# A nanobody against the helical face of a DUF2007 protein

The nanobody covers a largely helical surface of a DUF2007 domain-containing protein from Candidatus Bipolaricaulota. One helix offers a strip of hydrophobic side chains, and a second ends beside it, running out into an acidic tail.

Target sequence: MSDWEVLTTVIGEPQAQLVASFLRAEGIPVQFRTHVPPSVYPFTVNGLAEVRILVPTADLDRARDALAAFETGAEHDSGERADL

Starting nanobody: QVQLVESGGGLVQAGGSLRLSCAASGFTSNTRALAWFRRAPGKEREFVAAILVRRDSPFYTDSVKGRFTISRDHAKNTVSLQMNSLRPEDTAVYYCAALVYRPELGELLLYWGQGTRVTVSA

This is the structural model for those sequences.
């Protein structure tokens, strides 16, 4: 049984899709969970709902490291990965 | 400030091609991804294609693989979407988007263009 943990929360599904594209390129499985209570409209920039990005527990530490590198621009150069 | 301006939308017959362009200004070294999304009438906005800036790696939603190509010109600070073998179900407003890291906020923010309409007639 694999467990999934919240890696981060982002604003709106479009942002979640882009962050997920990066994580999947790093070989990390990703799931989404939108948190919208039935009795409350979401309050976000441009009315977008918050999206939880989940990764397997086994990948959580490396996912945190990868996301931090992505945010700061310290990730690997694309040319080195193209020959695999 | 990041600004995105799309162009290239229009009316085309099924099987035809269009090339969308997005000019980005106010672009900084903090841009992490460039993307195209679309919204068809009566539907939610959906992901179409993205390119990761540092890795220069393209990603596509399944329904456009093999038909659409996202590309980026570093010198001109533009992102393009070449759309071939168009189908009526590709009819939508297409939005350019940029995912930018804001160091002063410690978070990623998504910026949007105004959209360009693509209509594919049967």
């Amino acid at each position: 049984m694999s467990d999934w943990e919240v890696l981060t929360t982002v604003i709106g599904e479009p942002q979640a899709q882009l962050v997920a594209s990066f994580l999947r390129a790093e070989g990390i499985p990703v799931q989404f969970r939108t948190h919208v209570p039935p009795s409350v409209y979401p309050f976000t920039v441009n009315g977008l709902a918050e999206v939880r990005i989940l990764v397997p527990t086994a990948d959580l530490d490396r996912a945190r490291d990868a996301l931090a590198a992505f945010e700061t621009g310290a990730e690997h150069d694309s040319g080195e990965r193209a020959d695999l | 400030q990041v600004q995105l301006v799309e162009s290239g939308g229009g009316l085309v017959q099924a099987g035809g091609s269009l090339r969308l362009s997005c000019a980005a200004s106010g672009f900084t070294s903090n841009t992490r991804a460039l993307a195209w999304f679309r919204r068809a009438p009566g539907k939610e906005r959906e992901f179409v294609a993205a390119i990761l800036v540092r890795r220069d790696s393209p990603f596509y939603t399944d329904s456009v693989k093999g038909r659409f190509t996202i590309s980026r010109d570093h010198a001109k600070n533009t992102v393009s979407l070449q759309m071939n073998s168009l189908r009526p179900e590709d009819t939508a407003v297409y939005y350019c988007a940029a995912l930018v890291y804001r160091p002063e906020l410690g978070e990623l923010l998504l910026y949007w263009g105004q959209g360009t309409r693509v209509t594919v007639s049967a």

Numbering is sequential along each chain and follows no antibody scheme. All structures and binding effects here are predicted by computation, with none measured in a laboratory.

On the target, Pro14, Leu18 and Phe22 of the first helix join Phe70 of the second to make the hydrophobic surface. The nanobody meets it with framework residues Phe37 and Trp112 and with CDR residues including Leu52, Leu99 and Leu110. Its Arg32 hydrogen-bonds to the target backbone from Phe70 to Thr72, while its Arg54 and Arg55 pair with target Asp77 and Glu26. Each variant is compared with its parent, the best design up to that point.

## L52V and F59R

The CDR2 mutations L52V and F59R give a poorer predicted binder. Binder Val52 still reaches target Phe22 and adds Ser21. Binder Phe59 lay against target Ser21 and Ala25, whereas the arginine leaves Ala25 and sits close to target Arg24. Repulsion between these positive charges may contribute, as may binder Arg55 losing its hold on Ala25.

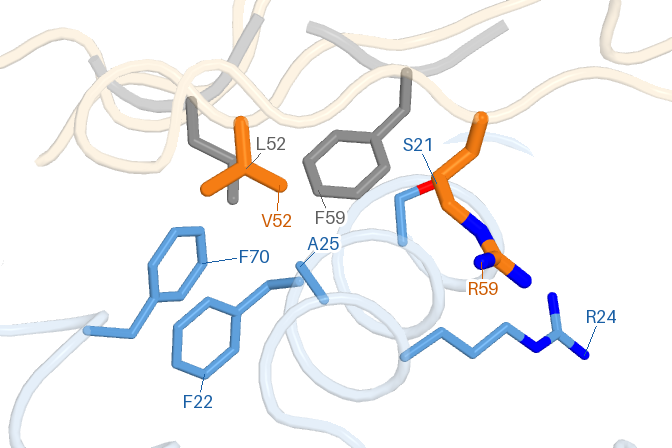
L52V and F59R, with old side chains in gray, new ones in orange, and target Ser21, Phe22, Arg24 and Ala25 in blue. These views use one predicted model apiece and draw its polar contacts as dashes; the text follows the consensus of the predictions, so the two can differ.

## R54S and Y101F

With R54S in CDR2 and Y101F in CDR3, the variant comes out behind in the prediction. Binder Ser54 can hydrogen-bond to target Glu75 but gives up the arginine's salt bridge to Asp77. Binder Phe101 rests on target Glu71 as the tyrosine did, so the cost more plausibly lies in CDR2, where Arg55 again lets go of target Ala25.

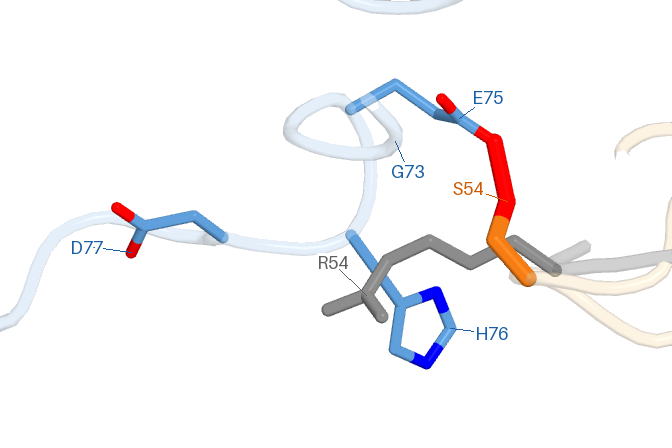
R54S beside target Gly73, Glu75, His76 and Asp77.

## L52K and Y101W

Combining L52K with Y101W is expected to make a stronger binder, and both mutations are carried forward. Binder Leu52 touched target Phe22; the lysine lies along both Phe22 and Phe70 and forms a salt bridge with Glu26. A hydrocarbon stem with a charged tip seems well suited to this border between aromatic and acidic surface. Binder Trp101 stays on target Glu71. The whole pose also shifts, bringing binder Ala33 onto target Phe70, so neither mutation can take sole credit.

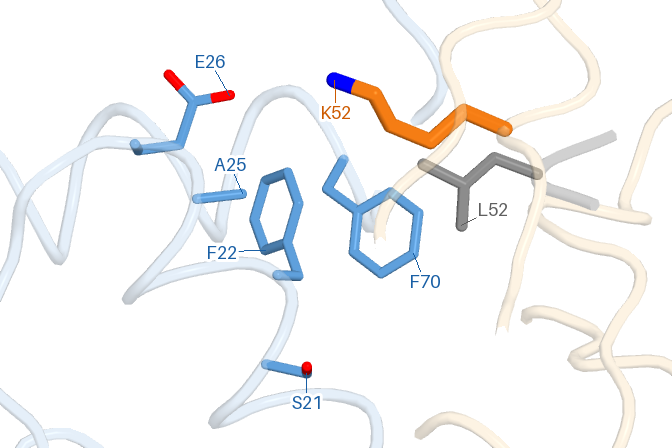
L52K among target Phe22, Ala25, Glu26 and Phe70.

## R54V and R55N

Replacing the neighbouring CDR2 arginines through R54V and R55N yields a better predicted binder, which becomes the parent. In the shifted pose, binder Arg54 bonded to the backbone of target Gly73, and binder Arg55 paired with target Asp77. Now the valine leans on target Glu75, and the asparagine only grazes Asp77 and Ser78. These contacts do not explain the gain, since a hydrogen bond and a salt bridge disappear.

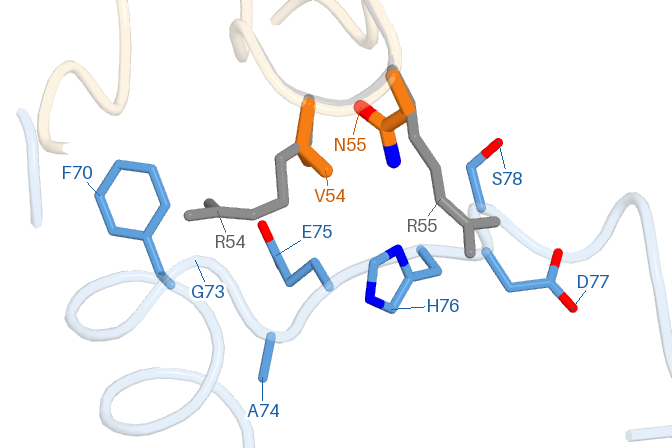
R54V and R55N along the target tail from Gly73 to Ser78.

## F59Y and L110D

The variant carrying F59Y and L110D falls far behind in the prediction, and no reliable complex emerges. In the parent, binder Phe59 spans target Leu18, Ser21, Phe22 and Ala25, while Leu110 of CDR3 covers target Pro14 and Gln15. Burying a carboxylate against proline would probably be costly, although the added tyrosine hydroxyl could also interfere.

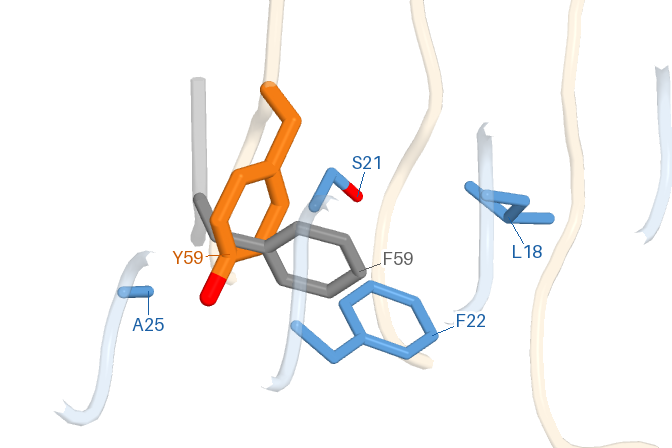
F59Y with target Leu18, Ser21, Phe22 and Ala25.

## A33V and L108Q

A33V in CDR1 and L108Q in CDR3 make a much poorer predicted binder. Binder Val33 keeps target Phe70 and adds Leu18, and binder Gln108 trades the leucine's contact with target Glu71 for a backbone hydrogen bond to Gln15. Meanwhile, binder Arg32 loses its bonds to the backbone of target Phe70 and Thr72. The branched valine may be displacing its neighbour from the helix end.

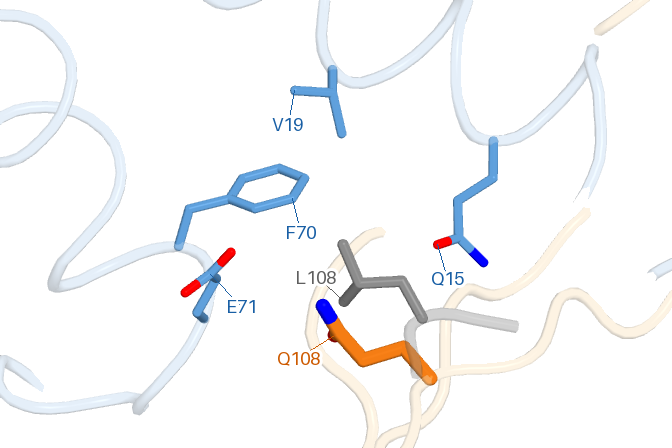
L108Q near target Gln15, Val19, Phe70 and Glu71.

## R32K, F59M and L99Y

A far weaker binder is expected from R32K, F59M and L99Y together. The variant cannot be placed with confidence, so only the parent's contacts offer clues. Binder Arg32 grips the end of the target's second helix, and lysine has less capacity for hydrogen bonding. Methionine removes a flat ring from the first helix's face, and tyrosine adds bulk where binder Leu99 met target Leu18 and Phe70. Any of these could be responsible.

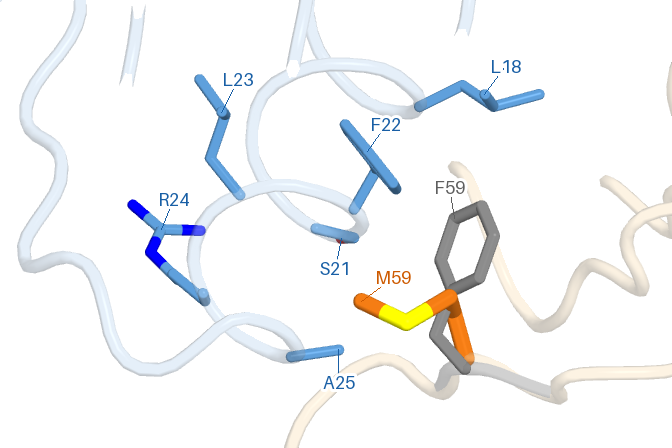
F59M laid onto the parent's pose, beside target Leu18, Ser21, Phe22 and Ala25.

## A33F, K52H and L108Y

The combination of A33F, K52H and L108Y comes out far behind in the prediction. Binder Phe33 extends from target Phe70 to Leu18 and Phe22, and binder Tyr108 spreads beyond target Glu71 to Val10, Gln15, Val19 and Phe70. Binder His52, however, scarcely reaches target Phe22 and lacks the lysine's salt bridges to Glu26 and Glu75. The added aromatic contact apparently cannot make up for this, or itself strains the fit.

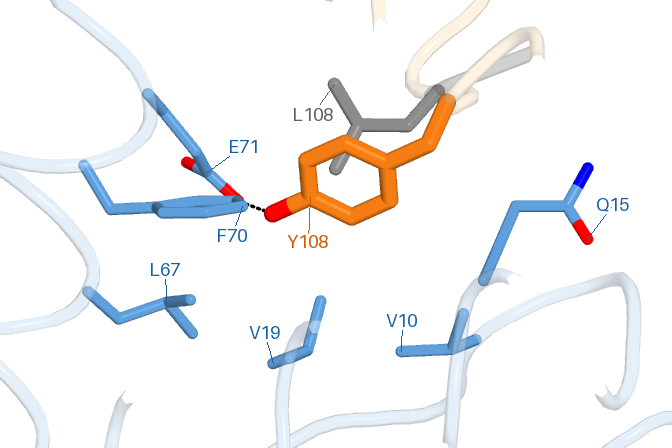
L108Y among target Val10, Gln15, Val19, Phe70 and Glu71.

## N55Y and L109H

N55Y and L109H leave predicted binding about the same, and the parent is retained. Binder Tyr55 settles against target Asp77, which the asparagine only brushed. Binder His109 has no lasting partner, but the leucine hardly met target Gln15 anyway. Both positions appear peripheral.

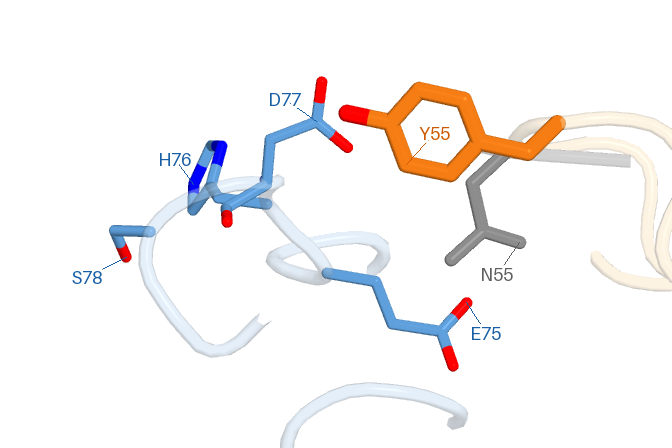
N55Y beside target Glu75, His76, Asp77 and Ser78.

## F59L and L110D

Pairing F59L with L110D produces a much poorer predicted binder, with no dependable pose. Leucine keeps binder position 59 hydrophobic but offers less surface to the target helix between Leu18 and Ala25. Aspartate again puts charge where binder Leu110 covered target Pro14. It is a reasonable suspect, though both variants containing it also lose binder Phe59.

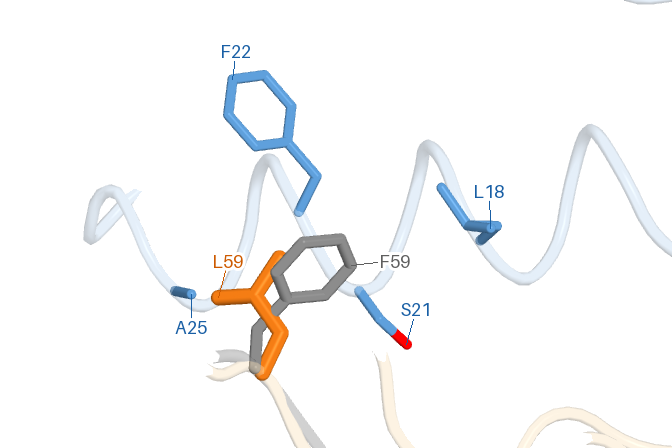
F59L superimposed on the parent's pose, with target Leu18, Ser21, Phe22 and Ala25.

## R32Y and L109I

With R32Y and L109I, the nanobody is expected to be a far weaker binder, and its position on the target becomes uncertain. Isoleucine is a conservative change at a site that only skims target Gln15. The likelier cause is the loss of binder Arg32, since tyrosine cannot reproduce its spread of hydrogen bonds to the backbone of target Phe70, Glu71 and Thr72.

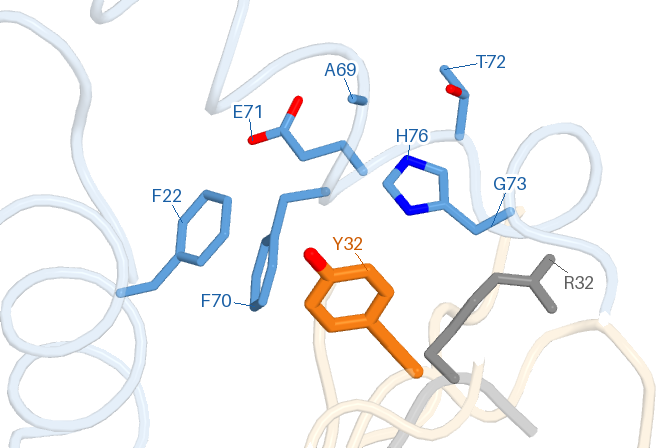
R32Y near target Phe70, Glu71, Thr72 and Gly73.

## A50W and L110T

The prediction puts the variant with A50W and L110T behind its parent. Ala50 in CDR2 lay just within reach of target Leu18; the tryptophan covers Ser21, Phe22 and Ala25 and hydrogen-bonds to Ser21. Binder Thr110 bonds to target Gln15 but gives up the leucine's snug fit against Pro14 and Gln15. That loss, or crowding by the indole, may outweigh the new contacts.

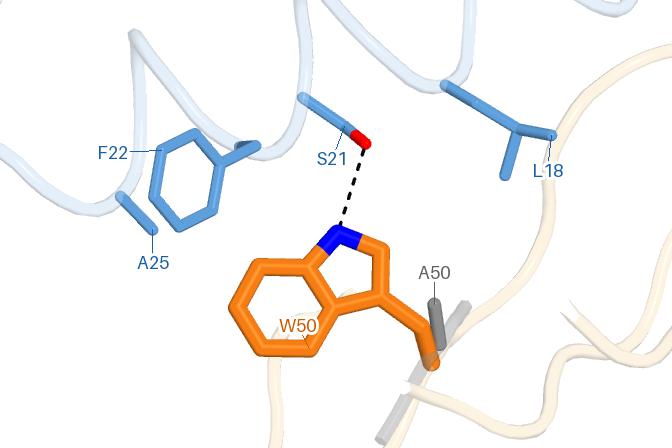
A50W facing target Leu18, Ser21, Phe22 and Ala25.

## R32H and K52Y

R32H with K52Y gives a far poorer predicted binder, for which no trustworthy arrangement is found. The mutations remove both binder Arg32, which held the target's helix end, and binder Lys52, which paired with target Glu26 and Glu75. Stiff, largely neutral rings are probably poor substitutes for flexible cations on this acidic surface.

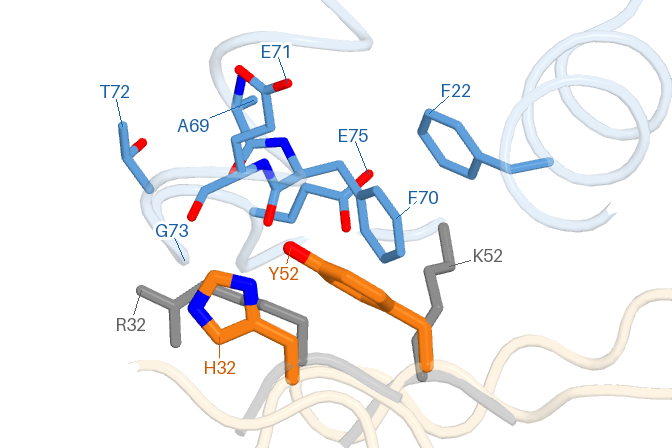
R32H and K52Y laid onto the parent's pose, with target Phe22, Phe70, Glu71, Thr72 and Glu75.

## F59L and W101L

Much weaker binding is predicted when F59L accompanies W101L, and the pose is again unresolved. Binder Phe59 covered the target's first helix around Leu18 and Phe22, while binder Trp101 rested on Glu71 of the second. Shrinking both rings to leucine may loosen the hold on both helices, though their separate effects are unknown.

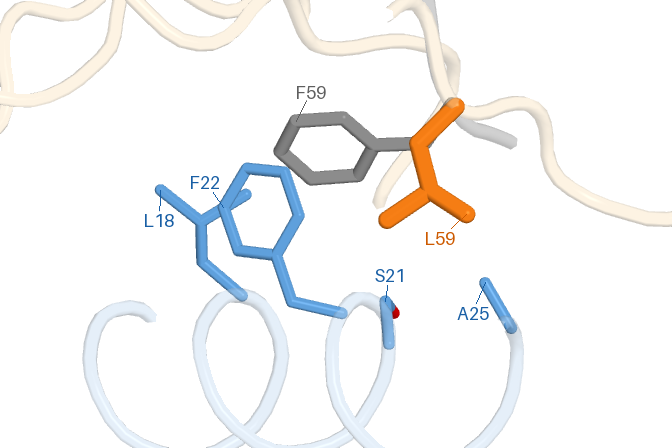
F59L beside target Leu18, Ser21, Phe22 and Ala25.

## K52R, L109D and L110I

The variant with K52R, L109D and L110I comes out ahead in the prediction and becomes the parent. Binder Arg52 still lies on target Phe22 and Phe70, but exchanges the lysine's salt bridges for hydrogen bonds to the backbone of Ala69 and Ala74. This may secure the place where the helix runs into the tail. Binder Asp109 remains marginal, and binder Ile110 keeps target Gln15 while leaving Pro14. Elsewhere, binder Ala50 closes onto target Leu18. The arginine is an attractive explanation, but it is not tested alone.

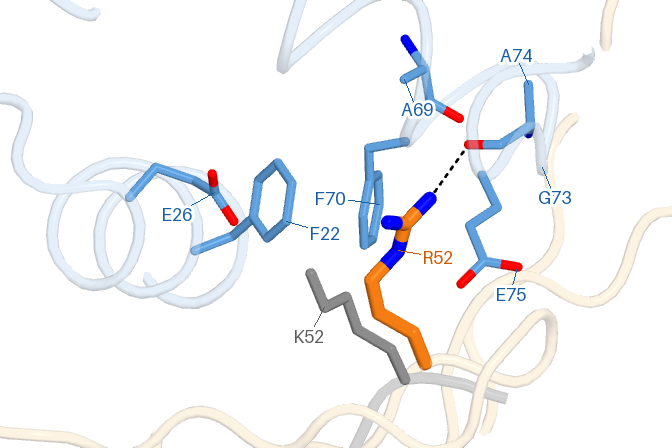
K52R among target Phe22, Glu26, Ala69, Phe70, Ala74 and Glu75.

## L99A, D109E and I110L

The CDR3 mutations L99A, D109E and I110L come out about level with the parent in the prediction and are not kept. Binder Ala99 largely withdraws from target Leu18, binder Leu110 regains target Pro14, and binder Glu109 stays at the fringe near target Gln15. Either the changes matter little or their effects cancel.

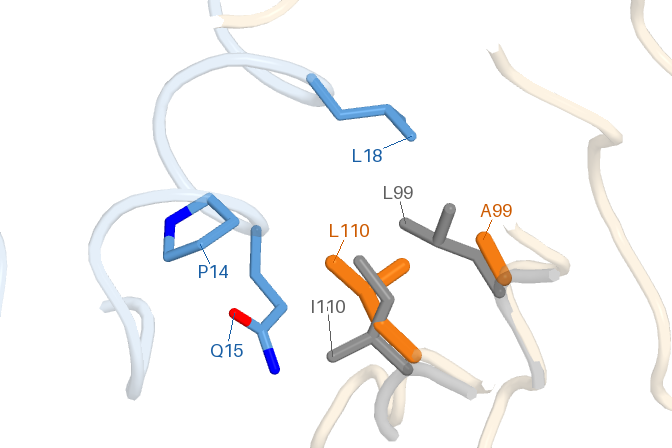
I110L and L99A with target Pro14, Gln15 and Leu18.

## A50I and V54S

A50I and V54S in CDR2 are expected to make a much weaker binder. Despite its size, binder Ile50 has less contact with target Leu18 than alanine had. Binder Ser54 hydrogen-bonds to target Glu75, where valine nestled against Gly73 and Glu75. The pose shifts, and binder Arg52 swaps its bonds to the target backbone for salt bridges with Glu26 and Glu75. One reading is that isoleucine fits poorly and moves CDR2 out of place, though the serine may share the blame.

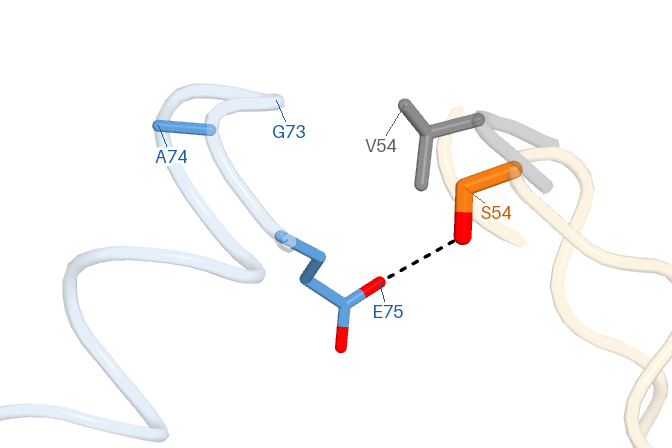
V54S beside target Gly73, Ala74 and Glu75.

## The resulting design: L52R, R54V, R55N, Y101W, L109D and L110I

The best design overall is the variant that introduced K52R, L109D and L110I. It is a far better predicted binder than the starting nanobody, and its interface is modelled with confidence.

Final sequence: QVQLVESGGGLVQAGGSLRLSCAASGFTSNTRALAWFRRAPGKEREFVAAIRVVNDSPFYTDSVKGRFTISRDHAKNTVSLQMNSLRPEDTAVYYCAALVWRPELGELDIYWGQGTRVTVSA

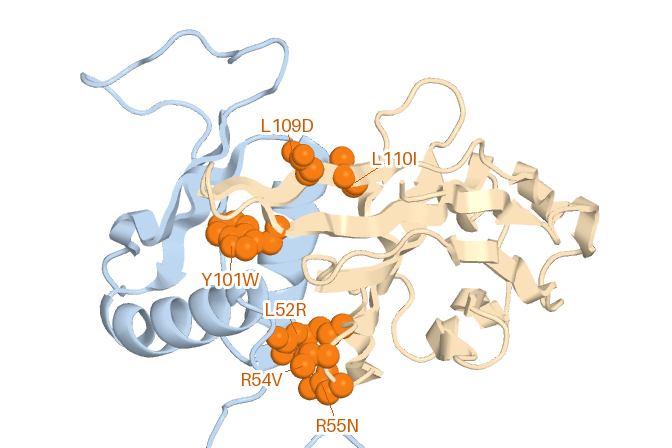
The whole final complex, with the target in pale blue, the binder in pale orange and side chains that differ from the start as orange spheres.

## What this target wants from a binder

The predictions favor hydrophobic cover on the target's first helix and hydrogen-bond donors at the end of the second. Because every variant combines mutations, preferences at single positions are inferences.

At the helix end, they favor arginine at binder position 32, bonding to the backbone of target Glu71 and Thr72; every variant replacing it falls far behind. Binder position 52 does best with a long cation, lysine or the final arginine, lying across target Phe22 and Phe70. Variants with valine, histidine or tyrosine there lose ground. Nearby, the favored design has Val54 against the target's tail and Trp101 on target Glu71.

Along the first helix, the predictions favor keeping binder Phe59 over target Leu18, Ser21 and Phe22, with leucine or isoleucine at binder position 110 beside target Gln15. Framework Phe37, Phe47 and Trp112 complete this face, though they are never mutated. Binder positions 55 and 109 appear tolerant, and 99 may accept a smaller residue.

The changes to avoid, on this evidence, are enlarging binder Ala33 or Ala50, putting aspartate or threonine at 110, and putting serine at 54. Extra contacts or salt bridges do not by themselves improve predicted binding, particularly when they come at the expense of the hydrogen bonds to the target's backbone.